User: A tryptophan sits on a helix at the binding site of this target, a histidine phosphatase family protein from an Acidobacteriota bacterium.

The target sequence is MADKIMIVRHGEKPEKDEDIHGVNPEGEHDKNELSTSGWQRSGALIRFFNPLHGQFIHPALAKPNAVFAAAPSGHIQSERSHHTVKAVAESLGLKVNLKHTKGDERKLAEEAMTTHGVVLIAWEHKSIIDLANVILGNHRSSPQKWPDSRFDLVWVLDRQLHPTSWKLTQVAQMLLPNDSPKLL

The starting minibinder is MTKKEIREMMNAFVEEHPDLTPKQIYLSGELQAQAIAYVRAGDDEELEKVLERFEAFKERVLS

Modelled complex:
């Protein structure tokens, strides 16, 4: 059983209205990739989740021993969730689990909950609510919406005992200049 | 140096250099997060080392 499950949205994406492009690993424009800010966030997540000397910026955070991300699907070829957590996973000597795609939130939650230790999940904002509700076992303990404008939060789910349940804590990342300390 | 100043300074470098690859951008982000953590911890010695690494990174990219 997992002790802690940490959920992030994928990093920043292309924004046509603002002339913000996605960039692939070769440096070419790619609508399925992170924007420049998204790559910078992904790099910052290396030390956010794997800090030197174990100095986490928030007591709810822990070093993950398993990392999951939404896999590209036939309808949506997005690499953004994968690339958001790929570098932090590599820094920990882990491979990203890509067994699940958007729509598999129940199966993903069940696998994460049965994984020992600390789990990190990168997912898309519309489906994070469904994922969290499965883990929590209700629809009341989480915020009802993850705003499209927020790339800078962590939902930390901690397993409680006596009785067994899950507690949600929100953490603001505060990694990039436009990040907000405001919780949902 | 404040956490806000670190975020602004390091992000500005990335914005000013559109030719950076995702791998180089990763490194900038990694140093930024570590610097923020050391400011929070009040660890001035380790912060200085991270800032020196960022200056070396910038020199390497600009050369």
């Amino acid at each position: 059983m997992a002790d802690k499950i940490m959920i992030v949205r994928h990093g920043e994406k292309p924004e046509k209205d603002e002339d913000i492009h996605g960039v692939n690993p070769e440096g070419e424009h790619d609508k399925n990739e992170l924007s420049t800010s998204g790559w910078q966030r992904s790099g910052a997540l290396i030390r956010f989740f794997n800090p030197l000397h174990g100095q986490f910026i928030h007591p709810a955070l822990a070093k993950p021993n398993a990392v999951f991300a939404a896999a590209p699907s036939g309808h949506i070829q997005s690499e953004r969730s994968h690339h958001t957590v790929k570098a932090v996973a590599e820094s920990l000597g882990l491979k990203v689990n890509l067994k699940h795609t958007k729509g598999d939130e129940r199966k993903l939650a069940e696998e994460a909950m049965t994984t020992h230790g600390v789990v990190l999940i990168a997912w898309e904002h519309k489906s994070i609510i469904d994922l969290a509700n499965v883990i929590l076992g209700n629809h009341r303990s989480s915020p009802q919406k993850w705003p499209d404008s927020r790339f800078d939060l962590v939902w930390v789910l901690d397993r409680q005992l006596h009785p067994t349940s899950w507690k949600l804590t929100q953490v603001a990342q505060m990694l990039l200049p436009n990040d907000s300390p405001k919780l949902l | 140096m404040t956490k806000k100043e670190i975020r602004e300074m390091m992000n500005a470098f990335v914005e000013e250099h559109p030719d950076l690859t995702p791998k180089q951008i990763y490194l900038s982000g990694e140093l930024q997060a570590q610097a923020i953590a050391y400011v929070r911890a009040g660890d001035d010695e380790e912060l200085e080392k991270v800032l020196e690494r960022f200056e070396a990174f910038k020199e390497r990219v600009l050369s």

How do they fit together?

Expert: The binder's second helix lies against the target helix bearing Trp39, Gln40, Gly43 and Arg47, while its first helix reaches the target loop from Met174 to Pro177. All structures and outcomes here are computed, and only experiments could confirm them.

User: What does Q34D do in the binder's second helix?

Expert: Predicted binding is greatly reduced. Aspartate gains a salt bridge to target Arg47 but loses glutamine's hydrogen bond to the backbone of target Leu52. Reach may matter more here than charge.

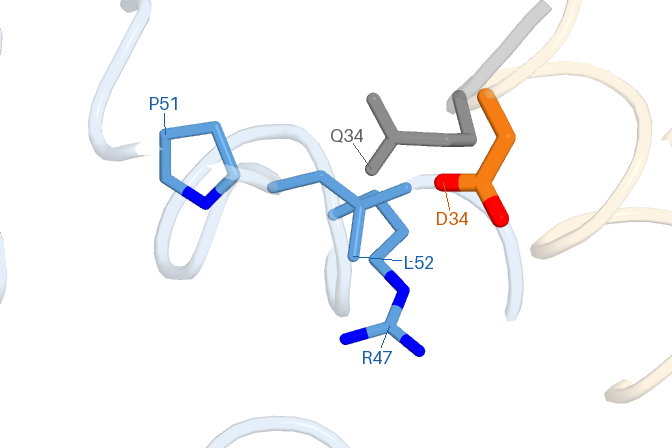
Q34D beside target Arg47 and Leu52, with the old side chain gray, the new one orange and target residues blue. Each close-up shows one of several predicted models, with close polar atoms joined by dashes; the discussion ignores those that don't recur across predictions.

User: And E15M, in the first helix?

Expert: This variant is superior by the score and becomes the best design so far. Glutamate has no lasting target contact, whereas methionine rests against target Thr36, probably extending the nonpolar interface.

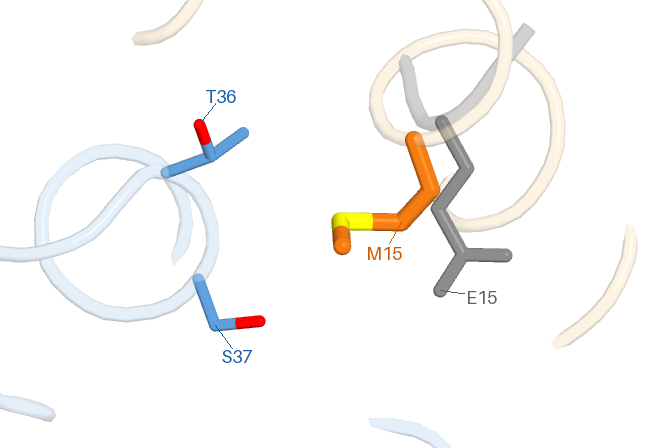
E15M with target Thr36 and Ser37.

User: With Met15 kept, what about V14H next door?

Expert: It is predicted to be very damaging. Valine leans on target Gln40, and histidine adds a hydrogen bond to it. However, binder Asn11 loses Gln40 and binder Met15 loses target Thr36, suggesting that the ring displaces its neighbors.

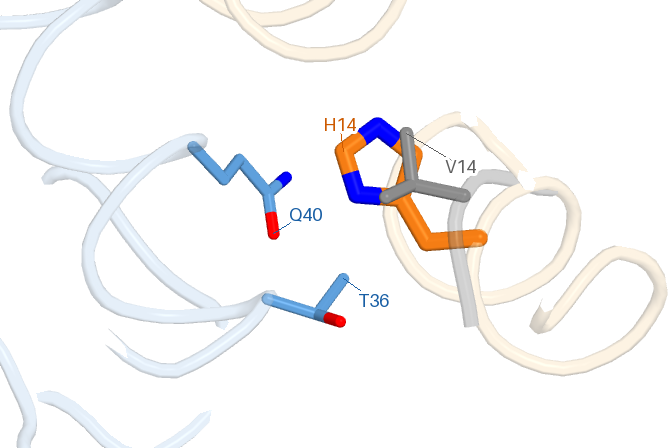
V14H with target Thr36 and Gln40.

User: How does P22L fare, early in the second helix?

Expert: It is computed to be unfavorable. Proline nestles against target Val23, Asn24, Pro25 and Trp39, while leucine retains only Pro25 and Trp39. The compact ring seems to fit this loop better.

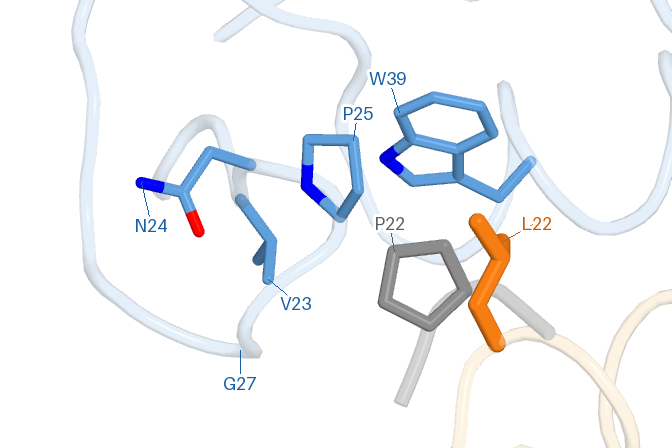
P22L with target Val23, Asn24, Pro25 and Trp39.

User: And P22K?

Expert: That variant is far inferior by the score. Lysine loses the same contacts as leucine, so its larger penalty may come from placing a charge beside the rings of target Pro25 and Trp39.

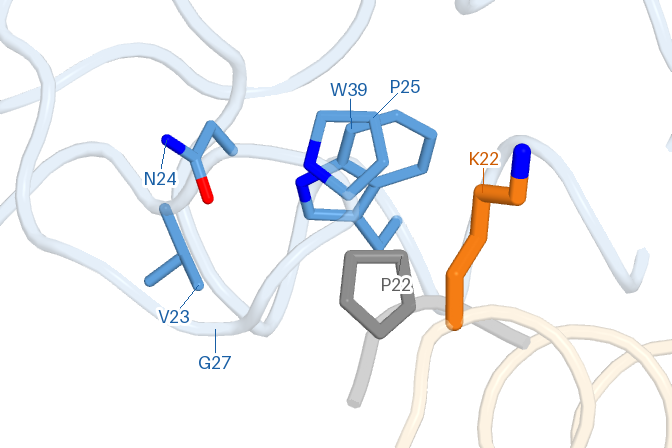
P22K with target Val23, Asn24, Pro25 and Trp39.

User: What happens with E30S, further along that helix?

Expert: Predicted binding is sharply reduced. Glutamate lies against target Ile46 and forms a salt bridge with target Arg47. Serine, short and neutral, gives up both, and a backbone hydrogen bond to target Gly43 apparently cannot compensate.

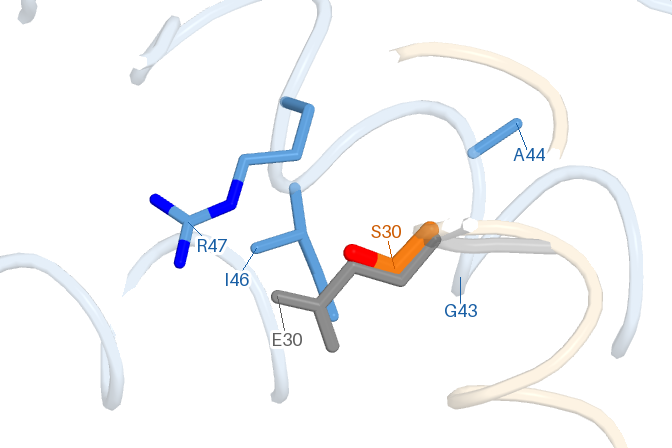
E30S with target Gly43, Ile46 and Arg47.

User: What about nearby Q32Y?

Expert: It is predicted to be very harmful. Glutamine hydrogen-bonds to both Gln40 and the Leu175 backbone, bridging the target's helix and loop. Tyrosine keeps only the loop bond, and binder Asn11, Met15 and Ile36 lose contacts, perhaps because its bulk shifts the binder.

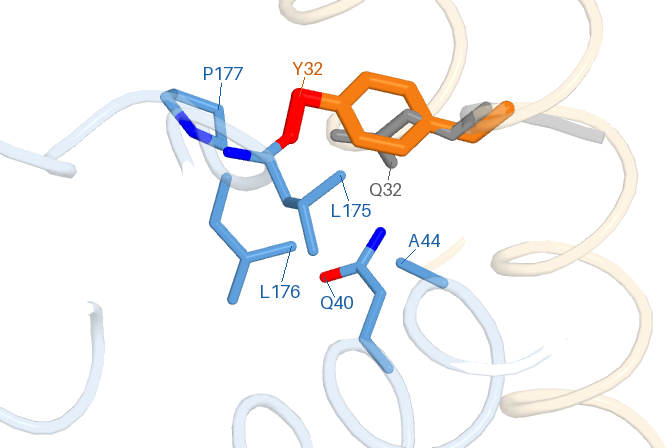
Q32Y with target Gln40 and Leu175.

User: And I25Y, in the same helix?

Expert: The replacement is computed to be strongly unfavorable. Isoleucine fits among target Thr36, Trp39 and Gln40. Tyrosine loses Gln40, and binder Asn11, Val14 and Met15 also lose contacts, as though the ring props the surfaces apart.

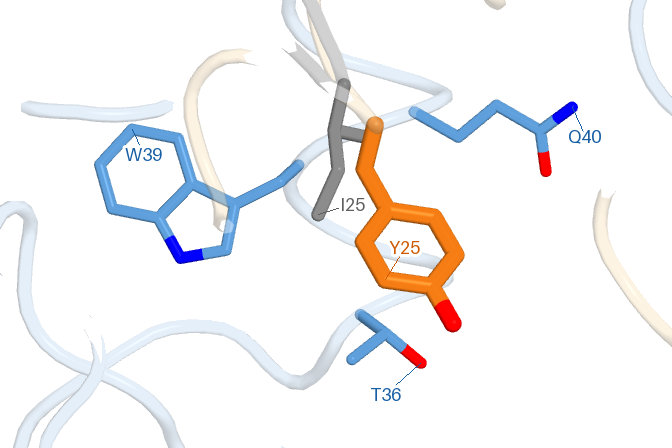
I25Y with target Thr36, Trp39 and Gln40.

User: What does Y26M do at the next position?

Expert: Predicted binding is improved, so Met26 joins Met15 in the best design so far. Methionine keeps tyrosine's contacts with target Trp39, Ser42 and Gly43 but not Ala87, and binder Asn11 loses target Gln40. Those losses do not explain the gain, though a flexible chain may settle more easily against the helix.

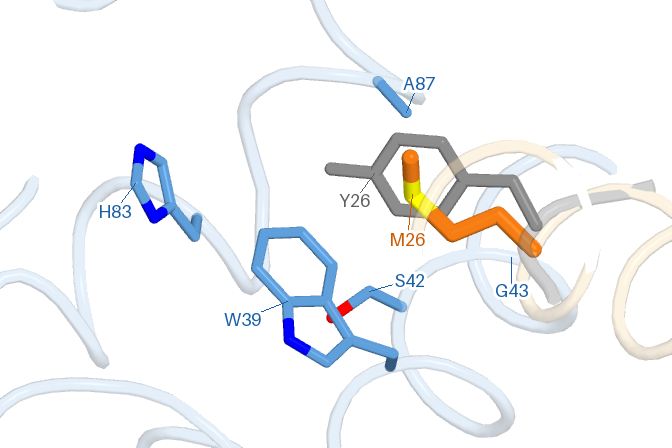
Y26M with target Trp39, Ser42, Gly43 and Ala87.

User: On that background, how does I25V do?

Expert: It is predicted to be tolerated, without a gain, so Ile25 stays. Valine also meets target Thr36, Trp39 and Gln40, suggesting that a smaller branched side chain suffices.

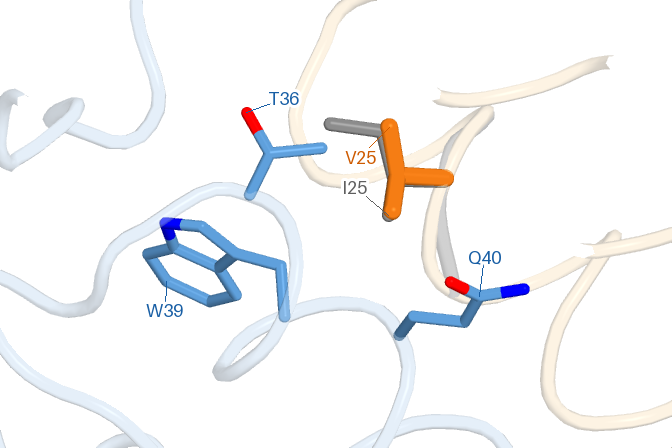
I25V with target Thr36, Trp39 and Gln40.

User: And H17N, in the binder's connecting loop?

Expert: Predicted binding is essentially unchanged, and His17 remains. Neither side chain makes a persistent contact with the target.

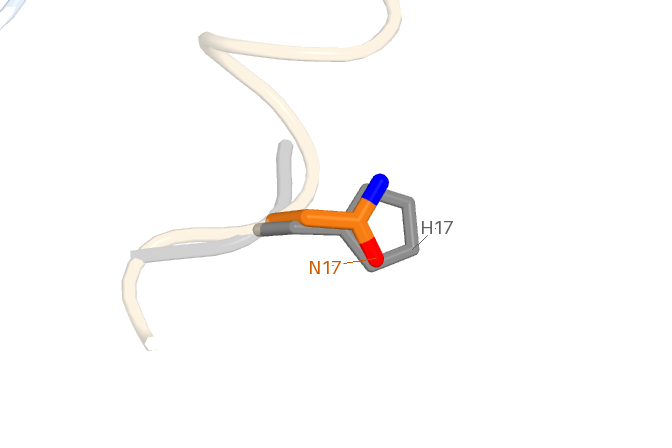
H17N, with no target residue near enough to draw.

User: What about M26F?

Expert: By the score, it is far inferior to the best design so far. Phenylalanine keeps methionine's partners and reaches target Ala87, as tyrosine does. Both aromatics trail methionine, so a rigid ring may fit poorly here despite touching more of the target.

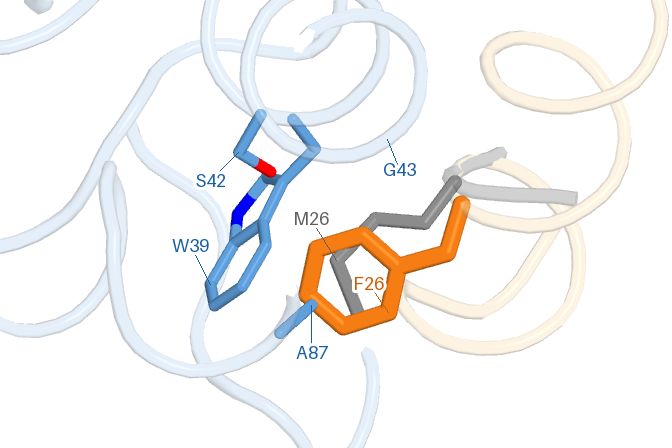
M26F with target Trp39, Ser42, Gly43 and Ala87.

User: How does E30P turn out?

Expert: It is predicted to be severely damaging. Proline touches target Gly43 and Ile46 but, like serine, forfeits the salt bridge to Arg47. Binder Met26 also loses target Ser42, possibly because proline distorts the helix.

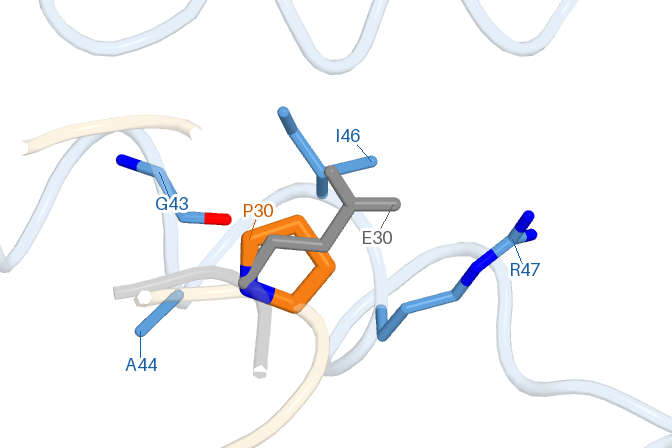
E30P with target Gly43, Ile46 and Arg47.

User: And A41L, late in the second helix?

Expert: This replacement is predicted to be harmless but is not carried forward. Alanine grazes target Gln55 and leucine makes fuller contact, yet meeting a polar loop residue at the rim seems to add little.

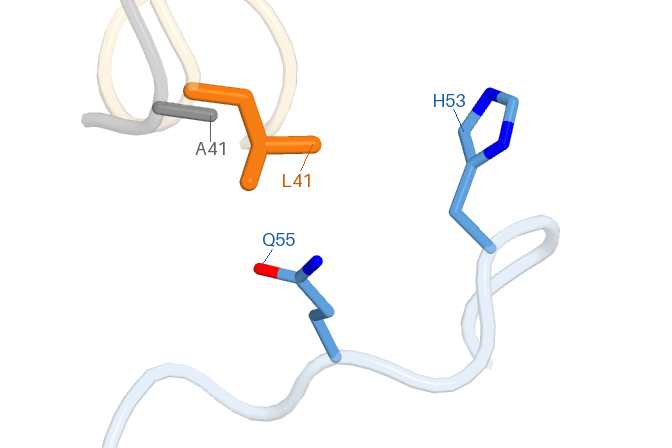
A41L with target His53 and Gln55.

User: What does the charge reversal E8R do in the first helix?

Expert: It is computed to be about neutral, so Glu8 stays. Either side chain only brushes target Pro177. Binder Asn11 regains target Gln40, with no evident benefit.

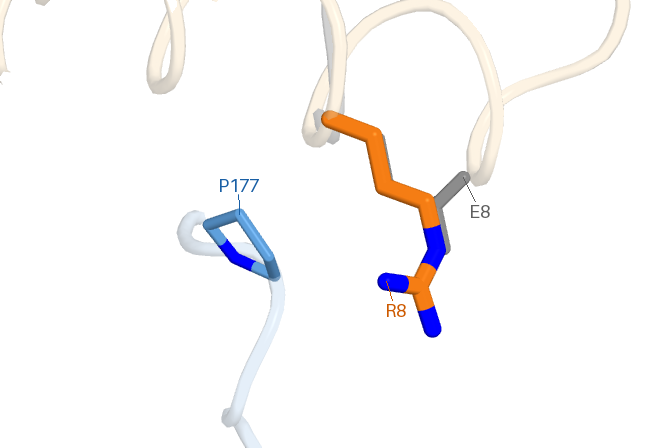
E8R with target Pro177.

User: And I36E, in the second helix?

Expert: Predicted binding is about the same, and Ile36 is retained. Glutamate gives up isoleucine's contact with target Leu175 and merely skims Met174, against which binder Arg7 no longer rests. New contacts from binder Glu8 to target Pro177 and binder Met26 to target Ala87 may offset this.

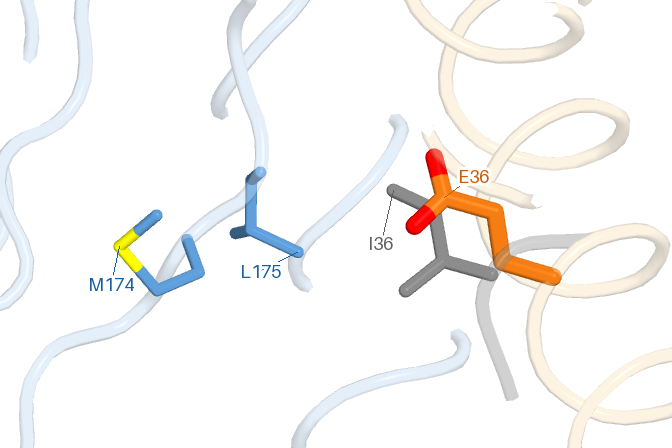
I36E with target Met174 and Leu175.

User: What about G29L, in the same helix?

Expert: It is computed to be highly unfavorable. Glycine lies just within reach of target Gln40, Gly43 and Ala44. The leucine variant cannot be placed reliably on the target, so its contacts are unknown, but there is plausibly no room for it between the helices.

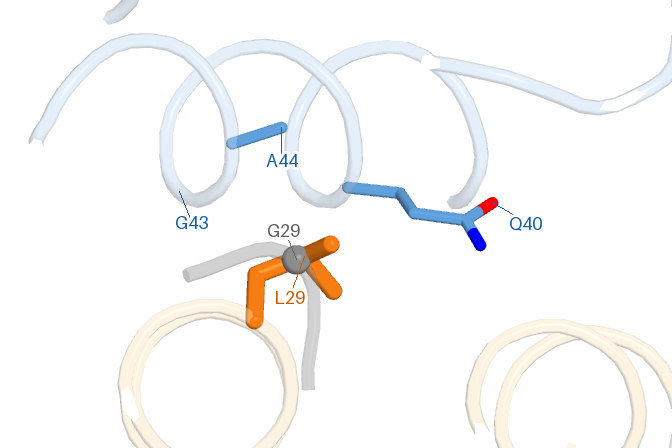
G29L with target Gln40, Gly43 and Ala44.

User: Which design is best overall?

Expert: The one carrying E15M and Y26M, which is far superior to the start by the score and has a confidently modelled interface.

Its sequence is MTKKEIREMMNAFVMEHPDLTPKQIMLSGELQAQAIAYVRAGDDEELEKVLERFEAFKERVLS

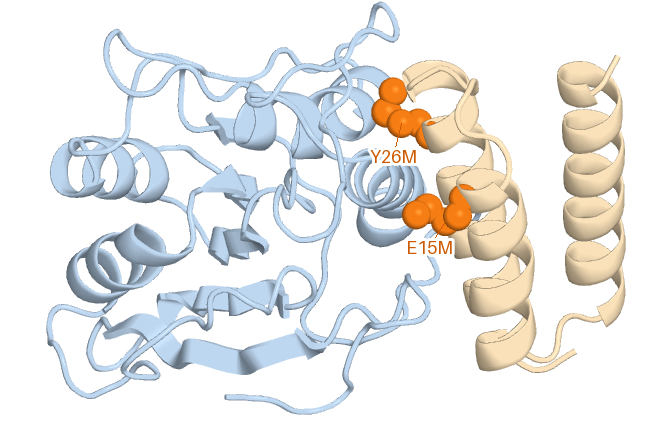
The final complex, with the target pale blue, the binder pale orange and the side chains from E15M and Y26M as orange spheres.

User: What does this target want from a binder?

Expert: The predictions favor compact or flexible nonpolar side chains around target Thr36, Trp39 and Gln40: binder Val14, Met15, Pro22, isoleucine or valine at 25, and Met26. They also favor keeping binder Gly29 where the helices approach closely.

The preferred polar side chains have reach. Binder Glu30 pairs with target Arg47, binder Gln32 bridges target Gln40 and Leu175, and binder Gln34 lies against target Arg47 and Leu52. Binder Arg7 spans the target's Met174 loop, although no variant tests it, while binder positions 8, 17, 36 and 41 tolerate the replacements tried.

In the binder, the predictions argue against aromatic rings at 14, 25, 26 and 32, leucine or lysine at 22, bulk at 29, aspartate at 34, and giving up the salt bridge at 30.